Antibody Fv variants against phenyloxazoline synthase MbtB

Target, from Corynebacterium phenyloxazoline synthase MbtB: MSEQDDRTVGTVGTTGDAGGAVPAGAGTPGAGPAELDAVMDRLTAKVAGLMNIGVSEIDPEEELMDQGLDSVRLVEVVSFLREQGYRADFADLAEDSSLSAWRELLEDLGEDLGD

Starting Fv, with the heavy and light chains each numbered sequentially: VH: EVQLVQSGAEVKKPGASVKVSCKASGYGFTKQIFHWVRQAPGQGLEWIGGIHMILDDPFYRRKFQGRVTMTADTSTSTVYMELSSLRSEDTAVYYCARPENIFSTSLDYWGQGTLVTVSS VL: DVQVTQSPSSLSASVGDRVTITCRSSQSTKRSGNKDALSWYLHKPGKAPQLLIYEATNLESGVPDRFSGSGSGTDFTLTISSLQPEDFATYYCQQKYLLLWTFGQGTKVEIK

The predicted pose of the binder on its target:
Amino acid sequence: MSEQDDRTVGTVGTTGDAGGAVPAGAGTPGAGPAELDAVMDRLTAKVAGLMNIGVSEIDPEEELMDQGLDSVRLVEVVSFLREQGYRADFADLAEDSSLSAWRELLEDLGEDLGD
Amino acid sequence: EVQLVQSGAEVKKPGASVKVSCKASGYGFTKQIFHWVRQAPGQGLEWIGGIHMILDDPFYRRKFQGRVTMTADTSTSTVYMELSSLRSEDTAVYYCARPENIFSTSLDYWGQGTLVTVSS
Amino acid sequence: DVQVTQSPSSLSASVGDRVTITCRSSQSTKRSGNKDALSWYLHKPGKAPQLLIYEATNLESGVPDRFSGSGSGTDFTLTISSLQPEDFATYYCQQKYLLLWTFGQGTKVEIK
């Protein structure tokens, strides 16, 4: 175990844990973090398109998977979020699939990317 | 039944690289997430990282970033973990594991482990 | 920033004893949903780890019902109601938070 390895993990355990999983590829995924409000607007439009409904028909407090968003479409949501710079996981999105819960998730992910 | 079968033990010198394979059986290889976990002698389990097969997107614990590469070959249903710039501290049993599905938060299926020994 | 700490680090017990192991996380395992992303594993030398409990309280298929999990949020407990000879092993809790998977340091259960 190297000295840098210990210092990276041990001394910044809390910080390292929040950003402890990083992209593997060359360079960072997509552009840097977008402002969350703009991202949520684009996400809402994306979801409405996937569900073939208008954005005004989405209740942000109700689970989208109860409103017709299926698991296949959830893969497209994950891909979209990664293009926006947010590395969301399927388990987290499916745990509470409301737009309000997803905003909180992106806030947590964004703190690691942009602070 | 899901089975994960790993490559055999390796002995390496410091500074070398090792590539461990994990062949998965069962349906839906491309719809899975695979993880790698190691245990050094006298130590606990340590998560290294994983790879989303649907996204072809590896993610690593920060401590391993820059030294680990996780890849897959869908034609052989095999995932790989390569660890470079080996040190004696990298001596460990390396496990591949996967959740029941992409929504799970546990590692349900485990390979038998691959001992990697790093010694001069 | 996720720290996962088990207690005790080791214990000695006899067959038939009730064993209790605790796991504490610095980060709540629950997000906005009602599932706890905490799991328990058994690990013996020379064997692969074995999942015992998932989502804090759910017994994995094929695992004996002497194993049970309890707790929520940040504090969790694994209980073995009557220790059997095959239960002498090291036990790990594991939390998922975002993309990070974190194991506790382990609790070694030894024969007295």

Nothing here is measured experimentally; structures and binding effects alike are computational predictions.

Round 1. Light L99N changes a CDR-L3 leucine that rests against target D89. The predicted consequence is strengthened binding, and this variant becomes the baseline. Light N99 hydrogen-bonds to the backbone of target R87, while the pose shifts and two hydrogen bonds disappear, heavy H52 to target D89 and heavy P58 to target A24. An amide probably suits this charged loop better than a hydrocarbon does.

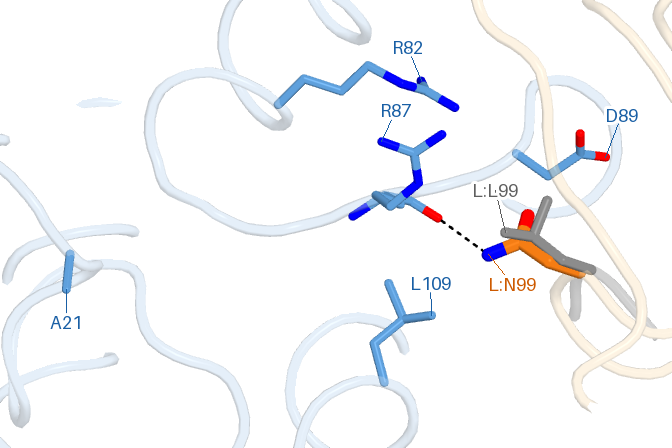
Light L99N near target R82, R87 and D89, with the old side chain gray, the new one orange and target residues blue. These views use one predicted model apiece and draw its polar contacts as dashes; only those that persist from model to model count as bonds in the text.

Round 2. Light N99T replaces the asparagine bonded to the backbone of target R87. With this change, the binder is expected to bind less strongly, so asparagine stays. The pose moves, and threonine only grazes target R87. Its short, branched side chain may be unable to place a hydrogen-bond donor where the amide does.

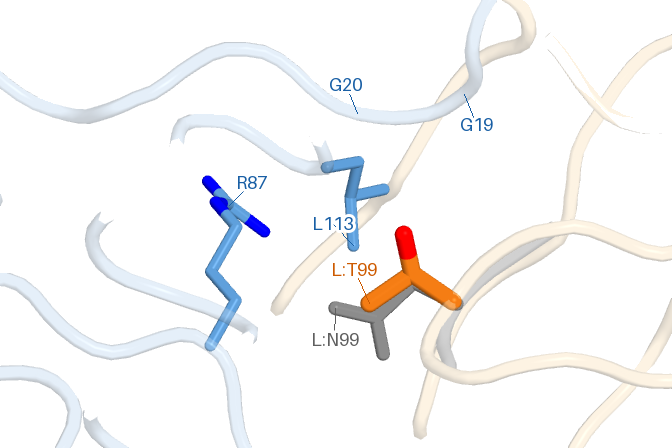
Light N99T near target G19, G20, R87 and L113, with the old binder laid onto the new pose.

Round 3. Light N99D trades the same backbone-bonding amide for a carboxylate of similar shape. The modelled effect on the binder's hold is a loosening, and the change is dropped. In a shifted pose, aspartate forms a salt bridge with target R87, but the backbone bond is gone. Aspartate's side chain cannot donate a hydrogen bond, and its charge may be unwelcome near target D89.

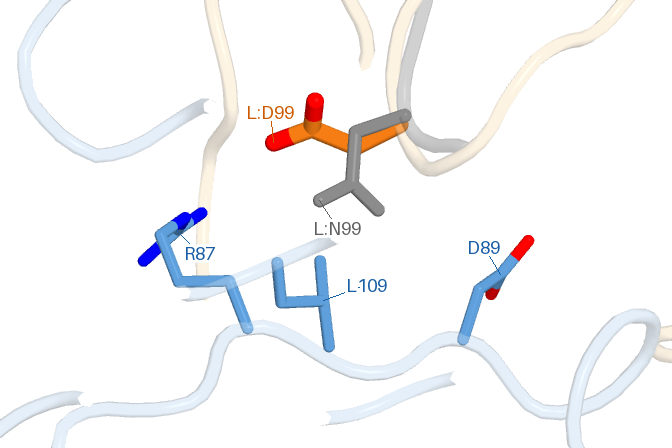
Light N99D with target R87, D89 and L109.

Round 4. Light N99Q lengthens by one carbon the side chain that reaches the target R87 backbone. Put simply, the binder is predicted to stick about as before, and the baseline keeps asparagine. Glutamine lies against target R87 and hydrogen-bonds to it as the pose adjusts. Taken together, the variants here suggest a preference for a neutral amide, with some latitude in length.

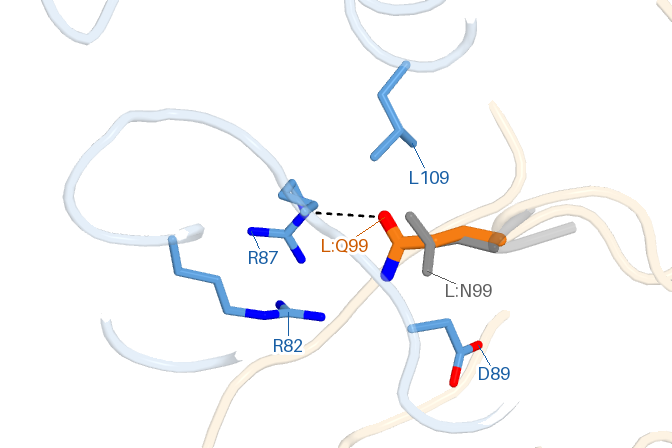
Light N99Q with target R82, R87, D89 and L109.

Round 5. Heavy I102W enlarges a CDR-H3 residue that sits against target F90. Following the change, the computed complex is less stable, so isoleucine is retained. Tryptophan touches target V75 as well as F90, and the pose shifts. The broader contact does not explain the loss, though fitting the bulky ring may cost more than it returns.

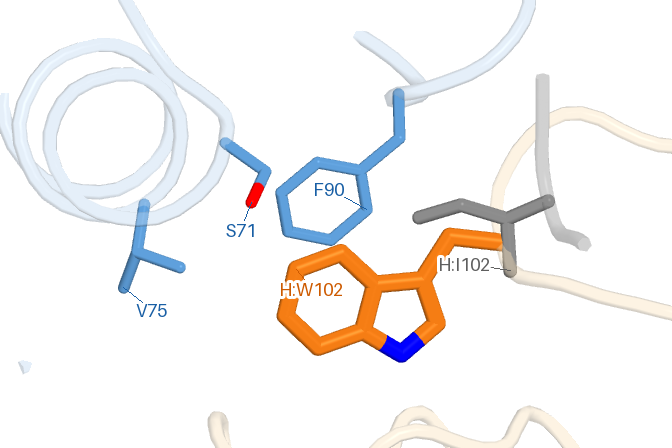
Heavy I102W with target S71, V75 and F90.

Round 6. Heavy P58D replaces a CDR-H2 proline whose backbone hydrogen-bonds to target R87. The binder carrying it roughly matches the baseline in predicted binding, and proline stays. The bond survives a shift in pose, probably because it does not depend on the side chain.

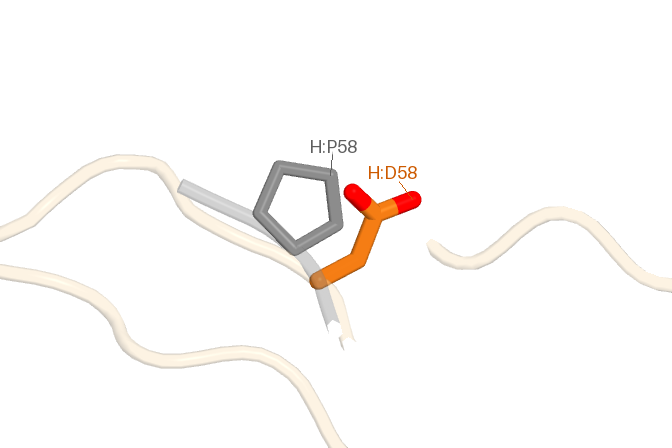
Heavy P58D, with no target residue close enough to be drawn.

Round 7. Light K96H alters a CDR-L3 lysine that lies against target D89 and forms salt bridges with both D89 and D92. The computed consequence is weakened binding, and lysine is kept. Histidine hydrogen-bonds to target D89 alone, and in the altered pose light L98 picks up target L113. Shorter and mostly uncharged, histidine likely suffers from giving up the salt bridges without any replacement contact to target D92.

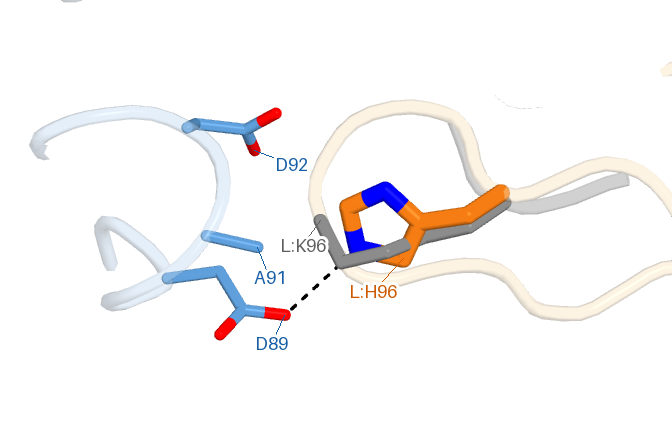
Light K96H with target D89, A91 and D92.

Round 8. Heavy I33T puts a small polar residue in CDR-H1, where isoleucine only brushes target F90. Changed this way, the binder is expected to bind about as strongly, and the baseline stands. The pose moves and threonine makes no lasting contact with the target, which suggests that the original touch contributes little.

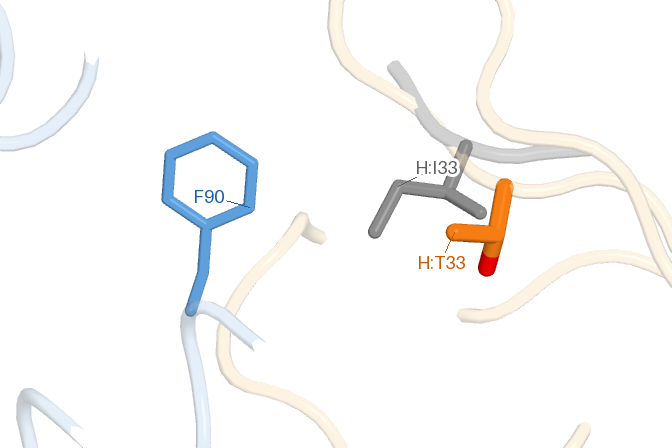
Heavy I33T with target F90.

Round 9. Light K96Y substitutes an aromatic ring for the lysine bridging target D89 and D92. The predicted hold is neither clearly tighter nor looser, so lysine remains. Tyrosine lies against target A91 and D92 and hydrogen-bonds to the latter. As the pose shifts, heavy H52 regains its bond to target D89 and light R31 forms a salt bridge with target E95, while light N99 loses its bond to the target R87 backbone. These exchanges may balance out. Lysine and tyrosine both engage target D92 and histidine does not, so reach may matter more here than charge alone.

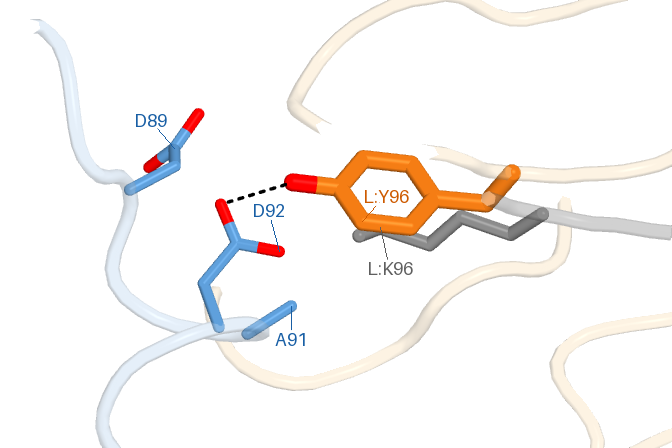
Light K96Y with target D89, A91 and D92.

Round 10. Light K35E reverses the charge of a CDR-L1 residue in marginal contact with target E95. In short, the modelled binder sticks much as before, and the change is not carried forward. Glutamate's contact with target E95 is just as faint, so neither charge seems close enough to matter.

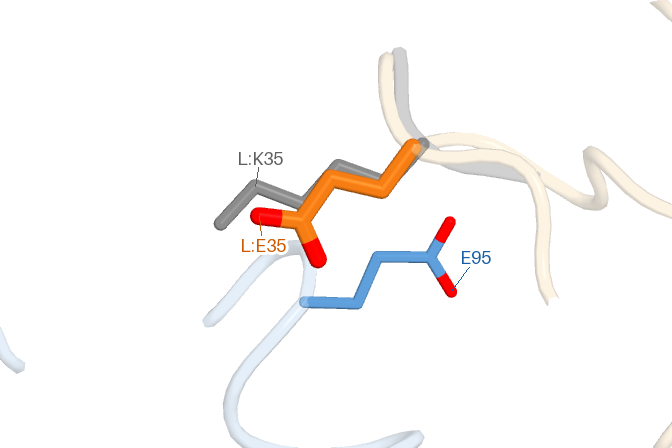
Light K35E with target E95.

Round 11. Heavy P58S swaps the proline whose backbone bonds to target R87 for a more flexible residue. After the swap, the complex is predicted to be about equally stable, and the baseline is unchanged. Serine keeps the bond in a shifted pose, as aspartate does. The proline ring appears dispensable for this contact.

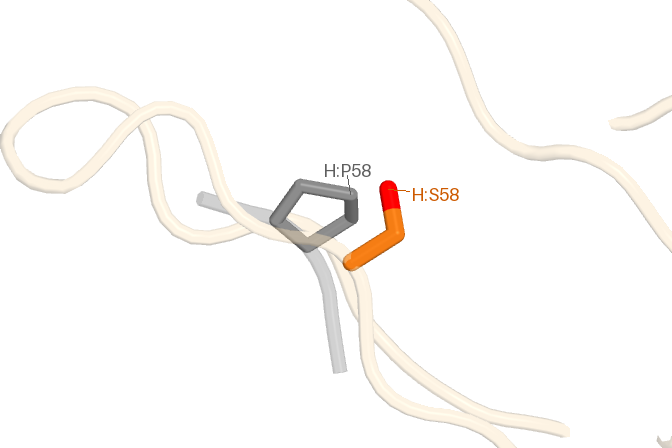
Heavy P58S, with no target residue near enough to appear.

Round 12. Light N34K lengthens a CDR-L1 residue that scarcely reaches target E95. The resulting binder outperforms the baseline in predicted binding and takes its place, now carrying light L99N and N34K. Lysine settles against target E95. Its length probably closes the gap, and its positive charge should suit this acidic stretch, although no salt bridge appears in this round.

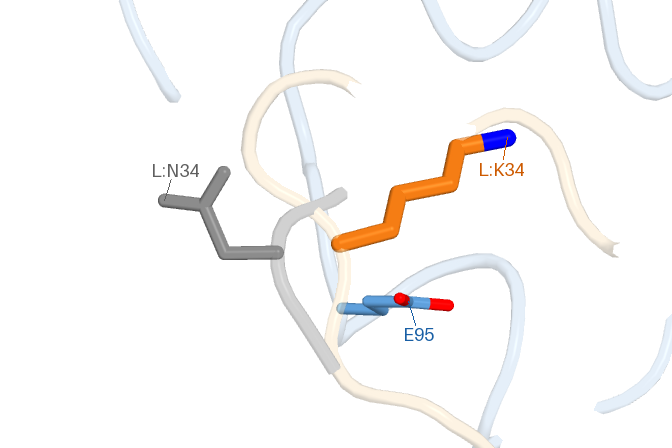
Light N34K with target E95, the old binder laid onto the new pose.

Round 13. Light L98G removes a CDR-L3 side chain nestled against target D108, L109 and D112. The predicted consequence is greatly weakened binding, and leucine stays. The variant cannot be placed reliably on the target, so its contacts are unknown. Lost packing and a more flexible loop are both plausible causes.

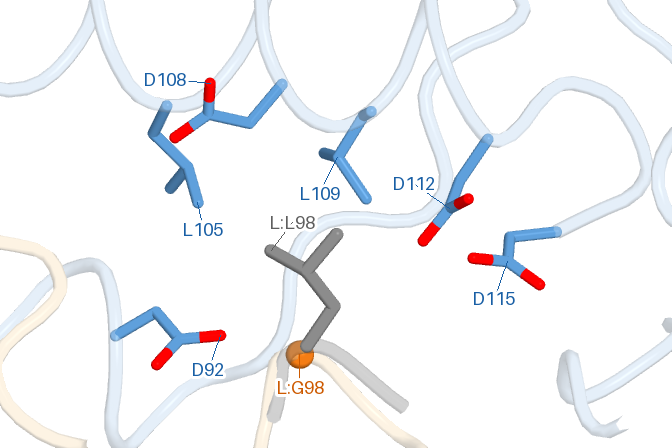
Light L98G near target D108, L109 and D112, with the variant laid onto the earlier design's pose.

Round 14. Heavy I33P replaces the CDR-H1 isoleucine, which in the current baseline just skims target D89. With proline here, the binder is expected to bind about as strongly, and the change is set aside. The pose shifts, and proline, like threonine, finds no persistent partner. This position seems peripheral to the interface.

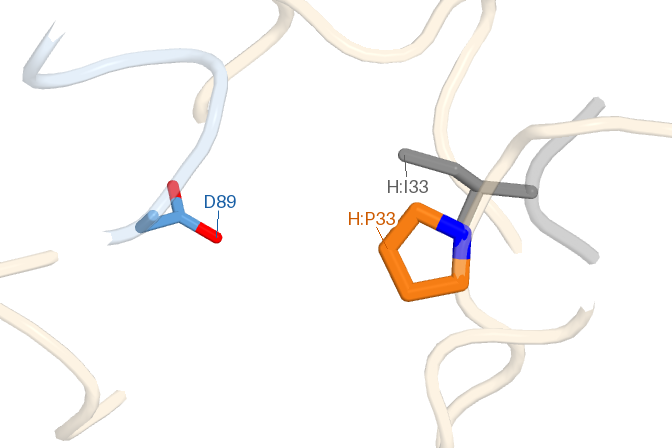
Heavy I33P with target D89.

Round 15. Heavy H52E introduces an acid into CDR-H2, where histidine leans on target F90. The modelled hold on the target is tighter, and the change joins the baseline. Glutamate keeps the contact with target F90 and adds a salt bridge to target R82. The shifted pose also brings heavy I54 against target F90, heavy L55 against target S79 and heavy F59 against target R87. The gain likely reflects both the charge pair and a closer seating of the whole loop.

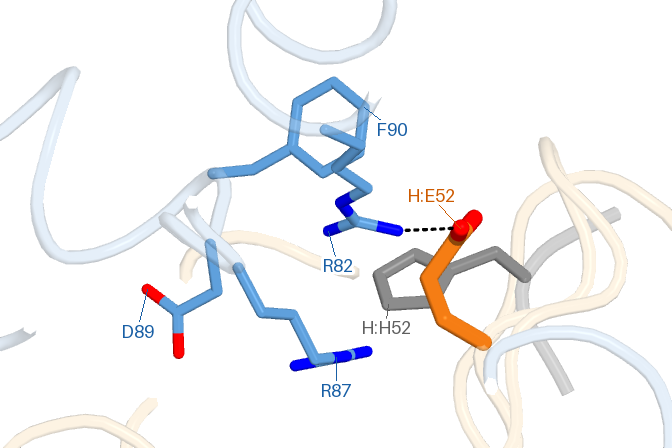
Heavy H52E with target R82, R87, D89 and F90.

Round 16. Light L98N puts an amide in place of the leucine resting on target D108, L109 and D112. Put simply, the binder is predicted to stick less tightly, so leucine is retained. In a shifted pose, asparagine hydrogen-bonds to target D108 and D112 and still touches L109, while light Y97 gains packing and a hydrogen bond with target D108. These bonds compete with water and may not repay the lost nonpolar bulk, a reading that also fits the larger loss with glycine.

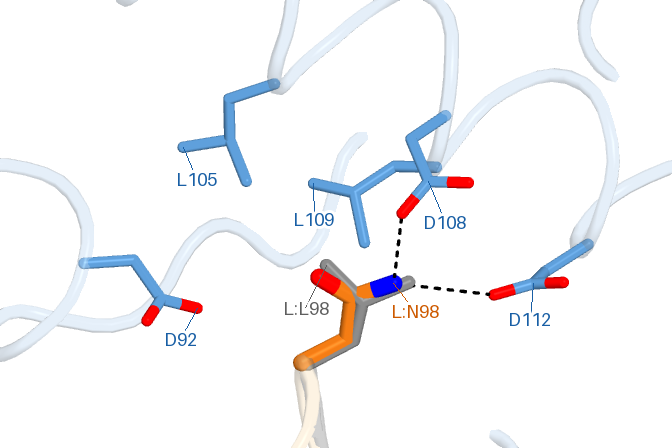
Light L98N near target D108, L109 and D112, with the old binder laid onto the new pose.

The best design of the series combines light L99N, light N34K and heavy H52E. It is predicted to bind far better than the start, and its interface is modelled with confidence.

Final sequence: VH: EVQLVQSGAEVKKPGASVKVSCKASGYGFTKQIFHWVRQAPGQGLEWIGGIEMILDDPFYRRKFQGRVTMTADTSTSTVYMELSSLRSEDTAVYYCARPENIFSTSLDYWGQGTLVTVSS VL: DVQVTQSPSSLSASVGDRVTITCRSSQSTKRSGKKDALSWYLHKPGKAPQLLIYEATNLESGVPDRFSGSGSGTDFTLTISSLQPEDFATYYCQQKYLNLWTFGQGTKVEIK

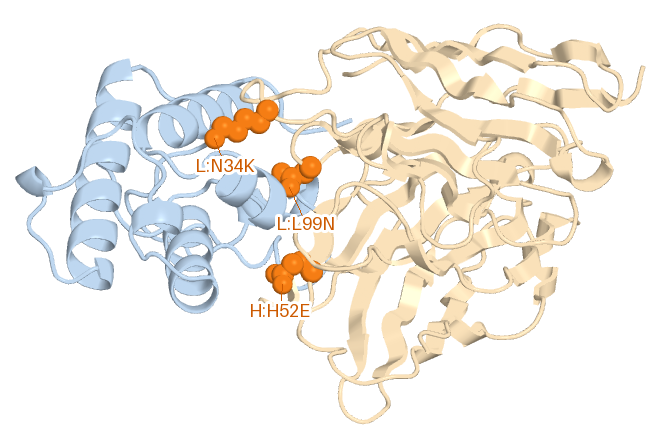
The whole final complex, with the target pale blue, the binder pale orange and the side chains that differ from the start as orange spheres.

The predictions favor a binder that answers the target's basic and acidic patches separately. On the basic side, heavy E52 pairs with target R82, and heavy D57, which is never varied, pairs with target R82 and R87. Light 99 also faces target R87 but does best with a neutral amide, asparagine or glutamine. On the acidic side, light 96 favors a side chain that reaches target D92, either lysine or tyrosine. Lysine is preferred over asparagine at light 34, where in the final model it lies against target E95 and D96 and forms a salt bridge with target E63.

Nonpolar contacts complete the modelled interface. Leucine is favored at light 98, against target L109 and its acidic neighbors, and isoleucine at heavy 102, which shares target F90 with the unvaried heavy I54 and F103. Heavy 33, heavy 58 and light 35 tolerate the substitutions tried without benefit. The predictions argue against glycine or asparagine at light 98, tryptophan at heavy 102, histidine at light 96, and leucine, threonine or aspartate at light 99, even where such a residue brings a new hydrogen bond or salt bridge.